Substitutions in a nanobody against a 3-hydroxyacyl-CoA dehydrogenase C-terminal domain-containing protein

The surface that the nanobody covered was built from helices and neighbouring loops, with aromatic and aliphatic side chains interspersed with lysines and other polar groups. It belonged to the target, a 3-hydroxyacyl-CoA dehydrogenase C-terminal domain-containing protein. All structures and binding outcomes here were predicted by computer, and none was measured.

Target sequence: MLPEFGVHPFEARKECTGFIFNRIWAAIKRESLAVVAEGVARPEDVDGMFKSNLGVPAGPFQMMDAVGLDVVLDIENHYADEFPHLPRHVRELLQSYVDAGKLGVKSGEGFYSYRSGA

Starting nanobody: QVQLQESGGGLVQPGGSLRLSCAASGFSFPFYQDNWVRQAPGEGREWVSSINEFIGYIYYADSVKGRFTIARDNVKNTLYLLMDSLKSDDTAVYYCARIDFVRDSPNGLKISWGQGTQVTVSS

The predicted pose of the binder on its target:
Amino acid sequence: MLPEFGVHPFEARKECTGFIFNRIWAAIKRESLAVVAEGVARPEDVDGMFKSNLGVPAGPFQMMDAVGLDVVLDIENHYADEFPHLPRHVRELLQSYVDAGKLGVKSGEGFYSYRSGA
Amino acid sequence: QVQLQESGGGLVQPGGSLRLSCAASGFSFPFYQDNWVRQAPGEGREWVSSINEFIGYIYYADSVKGRFTIARDNVKNTLYLLMDSLKSDDTAVYYCARIDFVRDSPNGLKISWGQGTQVTVSS
């Protein structure tokens, strides 16, 4: 039932569905992470600017926490294998969170805390 | 507050299939990520699949890739998990969870959980 009706487009994972947007979104995430890794601003400052300036309901750090920082790091490592010139400090920031068990919503903490009140 | 209710669980033989449903009702924000999370007896939670149509995101844990399919019916506001090639290791309570992206929340997210539906795979 679901495979025949519309599941097929939603199964195109990482590469097919949203390929162009995922490339653009990956660049936005990378630059957002760089701002934090370079000490220019905090995650909540970046998210606040996205919400204020673009009228979106959530910024990139909130979205990364929903996805999971281990997944975000895997995606970034994949791009770094293909594009060796990408900066290391972004992946290093993500790696530090992952090494600390801060995976986002699924672990109760990422760039933000989610464990209070559950 | 969104309310989530799972259904479709049950007893199935190895190699069998099940379709889980999660009906959402009540107030929810326009942007969200839906997730399937399972917990086997005596184990922690495993986040098995996620979908966020706003950014075109779908995720499957390695343990279920190629066997499980996540989908949404936006007209019915219902999340599905199509589970094929079931194994005894898939035995667990399956929860749906919605992460709402909330502009005014301190951490920007609000998570709502369903009550869970039991899936038992036994020979």
């Amino acid at each position: 039932m679901l495979p025949e009706f519309g599941v097929h487009p939603f199964e195109a994972r990482k590469e097919c569905t949203g390929f162009i947007f995922n490339r653009i979104w990956a660049a936005i995430k990378r630059e957002s992470l760089a701002v934090v890794a370079e000490g220019v601003a905090r995650p909540e400052d970046v998210d606040g600017m996205f919400k204020s300036n673009l009228g979106v309901p959530a910024g990139p750090f909130q979205m990364m926490d929903a996805v999971g920082l281990d997944v975000v790091l895997d995606i970034e490592n994949h791009y770094a294998d293909e594009f060796p010139h990408l900066p290391r400090h972004v992946r290093e920031l993500l790696q530090s969170y992952v090494d600390a068990g801060k995976l986002g919503v699924k672990s109760g903490e990422g760039f933000y805390s989610y464990r209070s009140g559950a | 507050q969104v309310q989530l209710q799972e259904s479709g669980g049950g007893l199935v033989q190895p190699g069998g299939s099940l379709r889980l449903s999660c009906a959402a009702s009540g107030f929810s924000f326009p942007f969200y990520q839906d997730n399937w999370v399972r917990q086997a007896p005596g184990e922690g939670r495993e986040w098995v699949s996620s979908i966020n149509e706003f950014i075109g995101y779908i995720y499957y844990a390695d343990s279920v890739k190629g066997r499980f399919t996540i989908a949404r019916d936006n007209v019915k506001n219902t999340l599905y998990l199509l589970m094929d090639s079931l194994k005894s290791d898939d035995t667990a309570v399956y929860y749906c969870a919605r992460i709402d992206f909330v502009r005014d929340s301190p951490n920007g997210l609000k998570i709502s959980w369903g009550q869970g539906t039991q899936v038992t795979v036994s020979s």

Residues were numbered sequentially along each chain, not by an antibody scheme. All substitutions were in the nanobody, whose binding loops are called CDR1, CDR2 and CDR3. Each variant was made from the best design so far and compared with it, and only improvements were carried forward.

The first variant, I99V, shortened Ile99 in CDR3, which rested against target Ala66 and Val105. Predicted binding went down. The variant could not be placed reliably on the target, so the explanation is tentative: the missing methyl group may have been needed to fill the space between those residues.

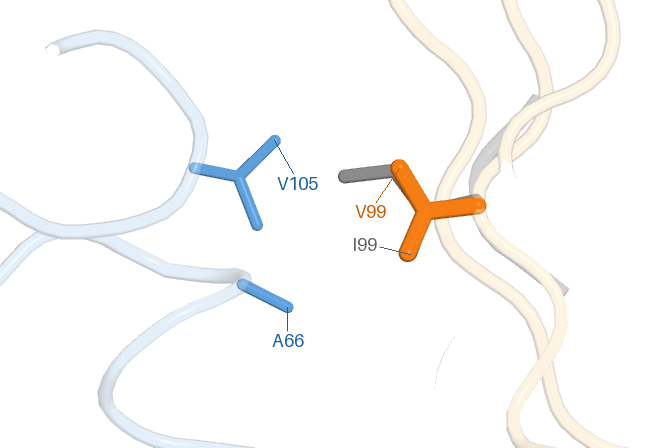
I99V is shown beside target Ala66 and Val105, with the old side chain in gray, the new one in orange and target residues in blue. These views use one predicted model apiece and draw its polar contacts as dashes; a bond that most other predictions lack is treated as absent in the text.

Y57A removed the ring of Tyr57 in CDR2, which lay against target Val67. With this substitution, binding was expected to be poorer. No dependable complex emerged, but alanine was probably too short to cover the hydrophobic helix surface that the ring had reached.

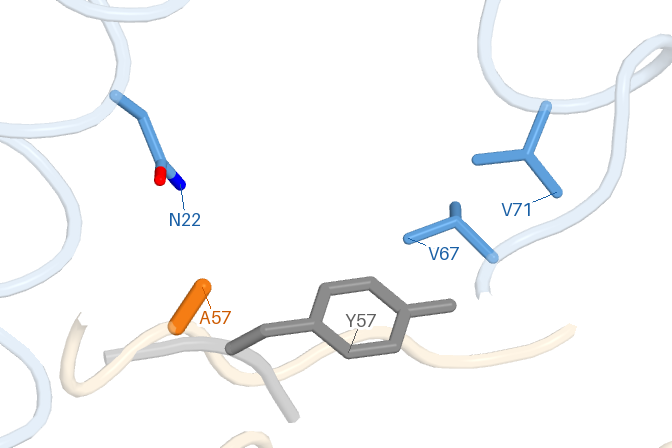
Y57A is shown with target Asn22, Val67 and Val71.

G56Y put a large side chain on CDR2 where Gly56 had only grazed target Asn22. The variant showed better predicted binding and became the best design so far. The nanobody shifted, and its Tyr56 settled against target Thr17, Gly18 and Phe21. The gain plausibly came from burying surface that glycine could not reach, although the shift may also have contributed.

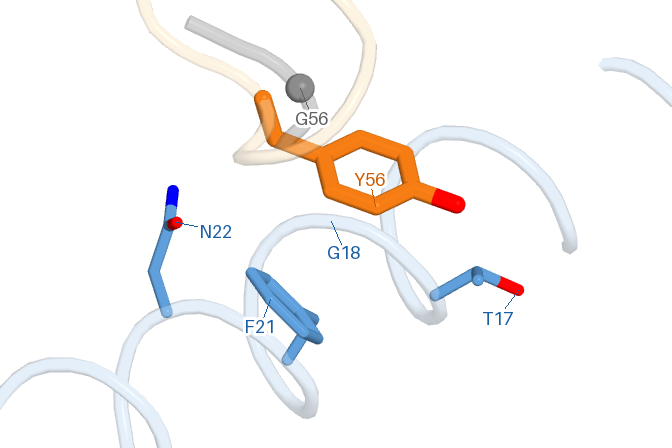
G56Y is shown with target Thr17, Gly18, Phe21 and Asn22.

N52M/F54E/L109Y changed two loops. In CDR2, Asn52 lightly touched target Met63 and Phe54 brushed target Phe21, while Leu109 in CDR3 leaned on target Tyr114. On this prediction, the combination would make binding much weaker. The model gave no trustworthy placement. A glutamate charge near hydrophobic surface, or crowding by the larger tyrosine, could have been responsible, but the effects could not be separated.

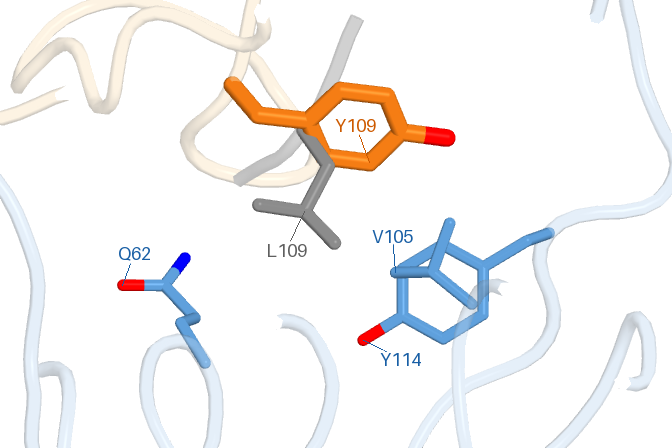
L109Y is shown with target Gln62, Val105 and Tyr114.

R103W/N107Q/L109T altered CDR3. Nanobody Arg103 lay along target Lys51 and hydrogen-bonded to the backbone of target Lys51 and Val56. Nanobody Asn107 sat against target Tyr112 and Tyr114 and hydrogen-bonded to the backbone of target Ser113, while nanobody Leu109 also met Tyr114. Modelled binding went down. The tryptophan covered target Gly55, Val56 and Pro57, the glutamine kept only Tyr112, and the threonine stayed on Tyr114. The new packing apparently did not repay the lost hydrogen bonds, which depend on a donor of suitable reach and orientation.

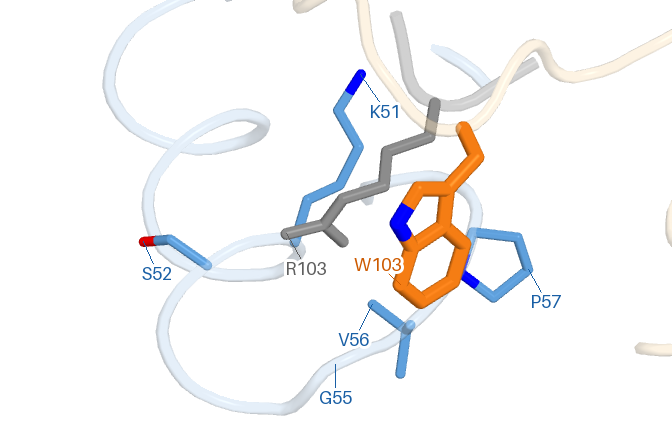
R103W is shown with target Lys51, Ser52, Gly55, Val56 and Pro57.

Y56S/V102L/N107T replaced the tyrosine lying on target Thr17, Gly18 and Phe21, a CDR3 valine that skimmed target Pro57, and the asparagine that engaged the target loop from Tyr112 to Tyr114. With these substitutions, binding was predicted to be poorer. The bound arrangement was uncertain, so the contacts could not show which change mattered.

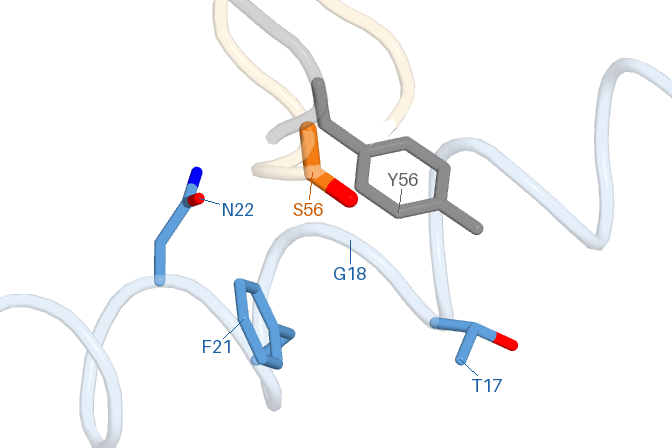
Y56S is shown with target Thr17, Gly18, Phe21 and Asn22.

P106F replaced Pro106 in CDR3, which had no consistent contact with the target. The variant showed essentially unchanged binding in the model and was not kept. The phenylalanine only brushed target Gln62 and Tyr112, probably burying too little surface to matter.

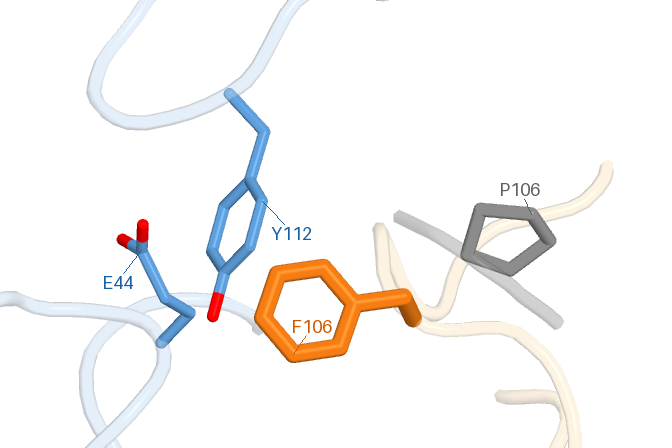
P106F is shown with target Glu44 and Tyr112.

Q33M changed Gln33 in CDR1, which touched target Ala66 and hydrogen-bonded to its backbone. On this prediction, the substitution would make binding weaker. Methionine lay against target Ala66 and Val67 but had no amide to supply the hydrogen bond. Nanobody Arg103 also lost its hold on target Lys51 and Val56, suggesting that the glutamine helped to position more than its own loop.

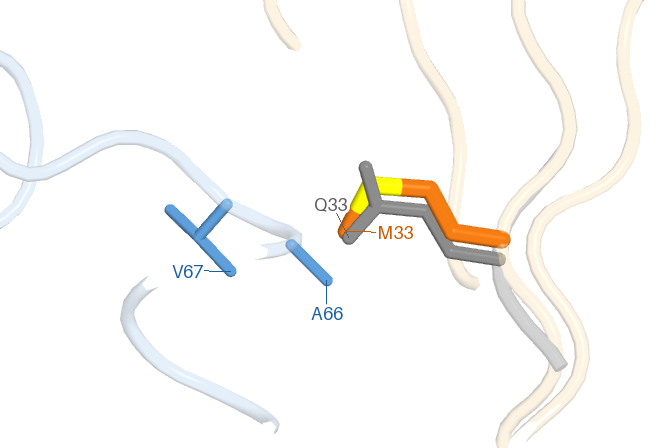
Q33M is shown with target Ala66 and Val67.

Y59N exchanged Tyr59 in CDR2, which rested on target Val71, for a small polar residue. Predicted binding fell sharply, and no reliable complex was obtained. Asparagine presumably offered neither the reach nor the broad nonpolar face of the ring.

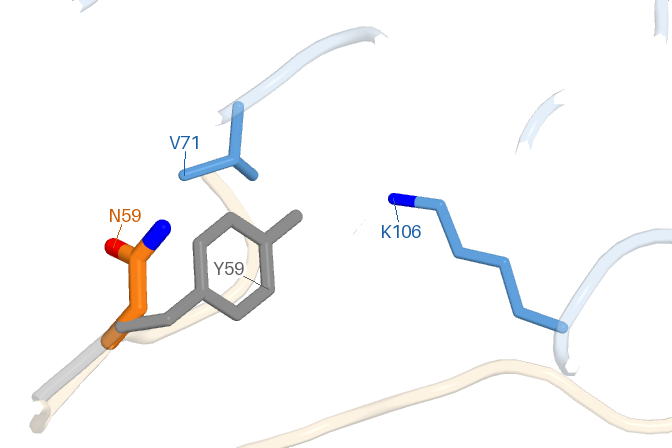
Y59N is shown with target Val71 and Lys106.

I55V/R103M/L109I changed Ile55 in CDR2, which contacted target Phe21 and Met63, along with the arginine bonded to target Lys51 and Val56 and the leucine on target Tyr114. Binding was expected to be comparable, and the G56Y design remained the best so far. The valine met target Phe21 and Trp25, and its backbone hydrogen-bonded to target Asn22. The methionine stayed on Lys51 without the hydrogen bonds, and the isoleucine reached target Val105 as well as Tyr114. Nanobody Phe31, Tyr56 and Phe101 picked up target Met63, Asn22 and Gln62, respectively. Gains and losses may have cancelled.

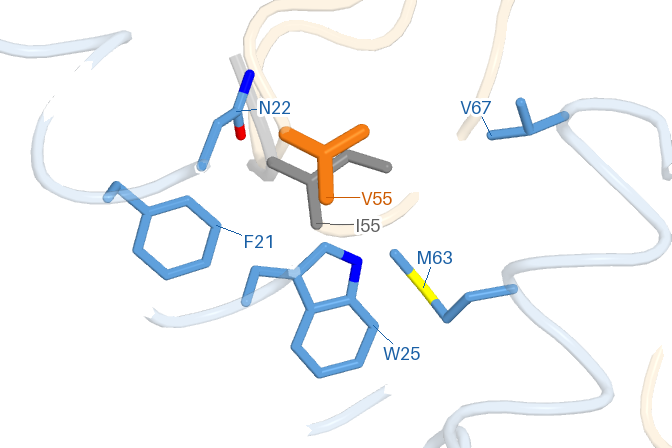
I55V is shown with target Phe21, Asn22, Trp25, Met63 and Val67.

Y59L/R103W/N107T replaced the ring on target Val71 and the CDR3 side chains that bonded to the target backbone at Lys51, Val56 and Ser113. Computed binding dropped steeply, with no credible placement of the nanobody. The result was consistent with a need for the ring at nanobody position 59, but the loss of CDR3 hydrogen bonds could also have contributed.

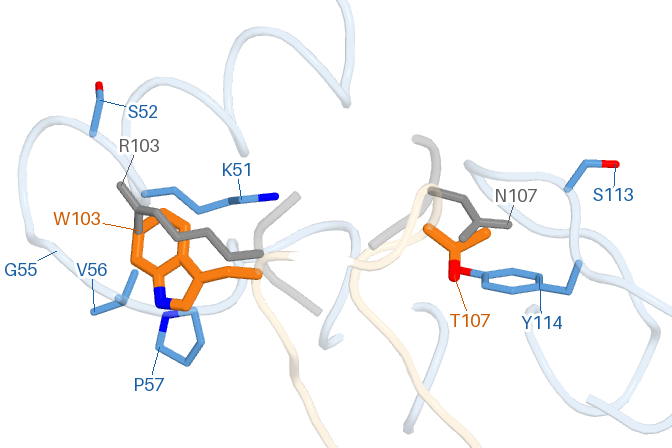
R103W and N107T are shown with target residues including Lys51, Val56, Pro57, Ser113 and Tyr114.

F31I put a branched aliphatic residue in CDR1 where Phe31 lay against target Pro57. On this prediction, the substitution would make binding stronger, and it joined G56Y in the best design so far. Isoleucine touched the same proline, so the contacts alone did not explain the gain.

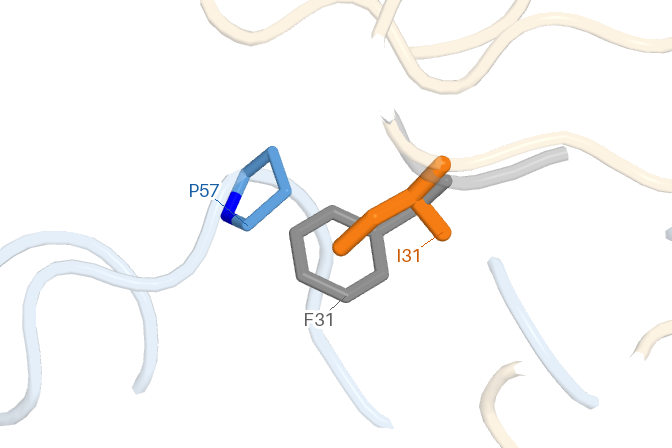
F31I is shown with target Pro57.

Y56S/Y57F/L109I changed nanobody Tyr56, on target Thr17, Gly18 and Phe21; nanobody Tyr57, by now on target Val67 and Val71; and nanobody Leu109, on target Tyr114. Predicted binding went up, and all three substitutions were carried forward. The serine barely reached target Phe21 and Asn22, the phenylalanine kept both valines, and the isoleucine added target Val105. The nanobody shifted, with its framework Trp47 leaving Val105 and its Ile55 leaving target Met63.

A ring without a hydroxyl may have suited the valines, but no substitution could be credited alone. Y56S had earlier appeared in a poorer variant and L109I in a neutral one, so whatever the tyrosine at position 56 had supplied seemed dispensable in this combination.

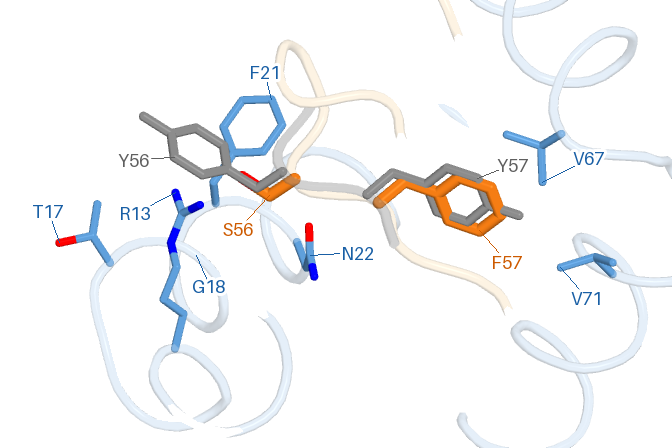
Y56S and Y57F are shown with target residues including Thr17, Gly18, Phe21, Asn22, Val67 and Val71.

Q33W introduced a bulky ring in place of the CDR1 glutamine that touched and hydrogen-bonded to target Ala66. Binding was expected to be far poorer. Tryptophan contacted target Ala66 and Val67 without that bond, and the nanobody moved. The backbone of its Ser56 gained a hydrogen bond to target Asn22, while its Arg103 no longer lay along target Lys51. As with methionine, extra hydrophobic contact seemed a poor exchange for a well-placed amide.

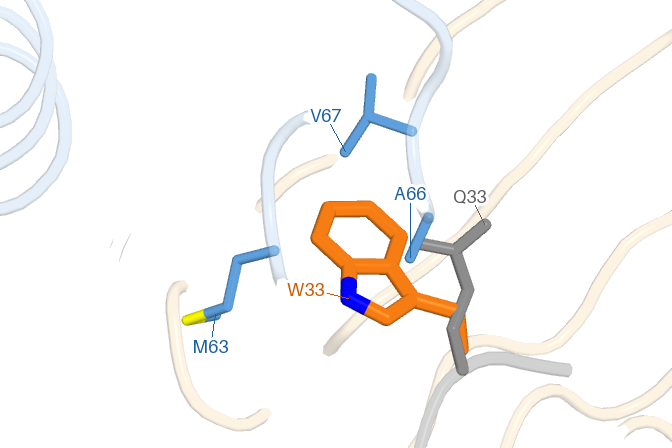
Q33W is shown with target Met63, Ala66 and Val67.

F57V shortened the CDR2 side chain that spanned target Val67 and Val71. The variant showed poorer predicted binding and was not kept. The valine reached only Val67, and the nanobody shifted, bringing its Trp47 back to target Val105. Together with Y57A, this suggested that the position needed the reach of a ring.

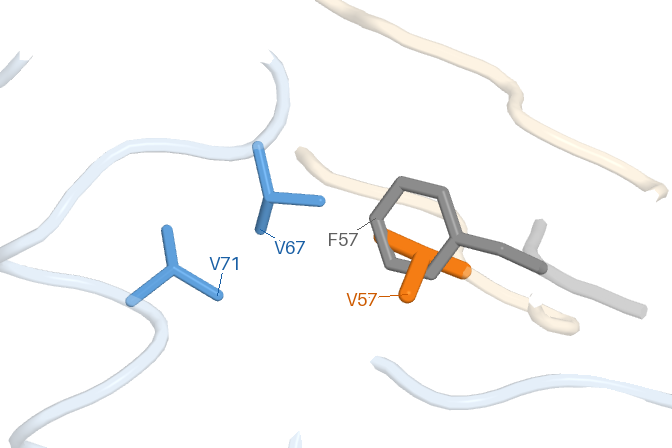
F57V is shown with target Val67 and Val71.

The best design overall differed from the start by F31I/G56S/Y57F/L109I. Its predicted binding was far better than that of the starting nanobody, and its interface was modelled with confidence.

Final nanobody: QVQLQESGGGLVQPGGSLRLSCAASGFSFPIYQDNWVRQAPGEGREWVSSINEFISFIYYADSVKGRFTIARDNVKNTLYLLMDSLKSDDTAVYYCARIDFVRDSPNGIKISWGQGTQVTVSS

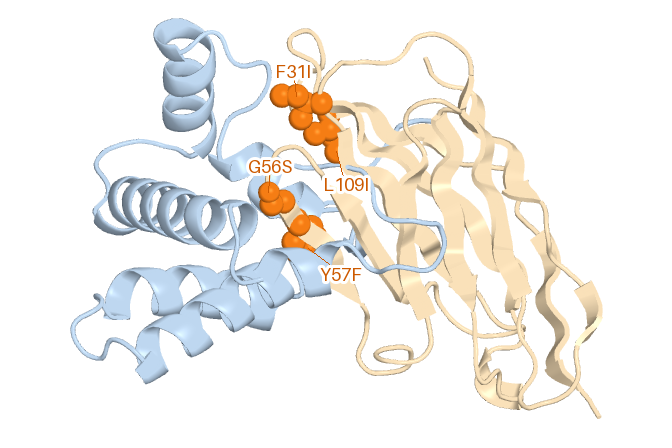
The whole final complex is shown with the target in pale blue, the nanobody in pale orange and the side chains that differ from the start as orange spheres.

Taken together, the predictions favored hydrophobic cover over the target's helices. That meant aromatic rings at nanobody positions 57 and 59 over target Val67 and Val71, and isoleucine at position 99 against target Ala66 and Val105. Isoleucine also suited position 31, on target Pro57, and was accommodated at position 109, on target Val105 and Tyr114. Nanobody Phe54, Ile55 and Phe101 completed the cover around target Phe21, Trp25 and Met63, although none was varied alone.

The predictions also favored polar side chains able to hydrogen-bond to the target's backbone, most clearly nanobody Gln33 with target Ala66. Nanobody Arg103 and Asn107 played similar roles at target Val56 and Ser113, although they were varied only in combinations, one of which tolerated methionine at 103. Position 56 depended on its context, and position 106 accepted phenylalanine without benefit. The changes to avoid were smaller side chains at nanobody positions 57, 59 and 99, and hydrophobic replacements for the glutamine at 33.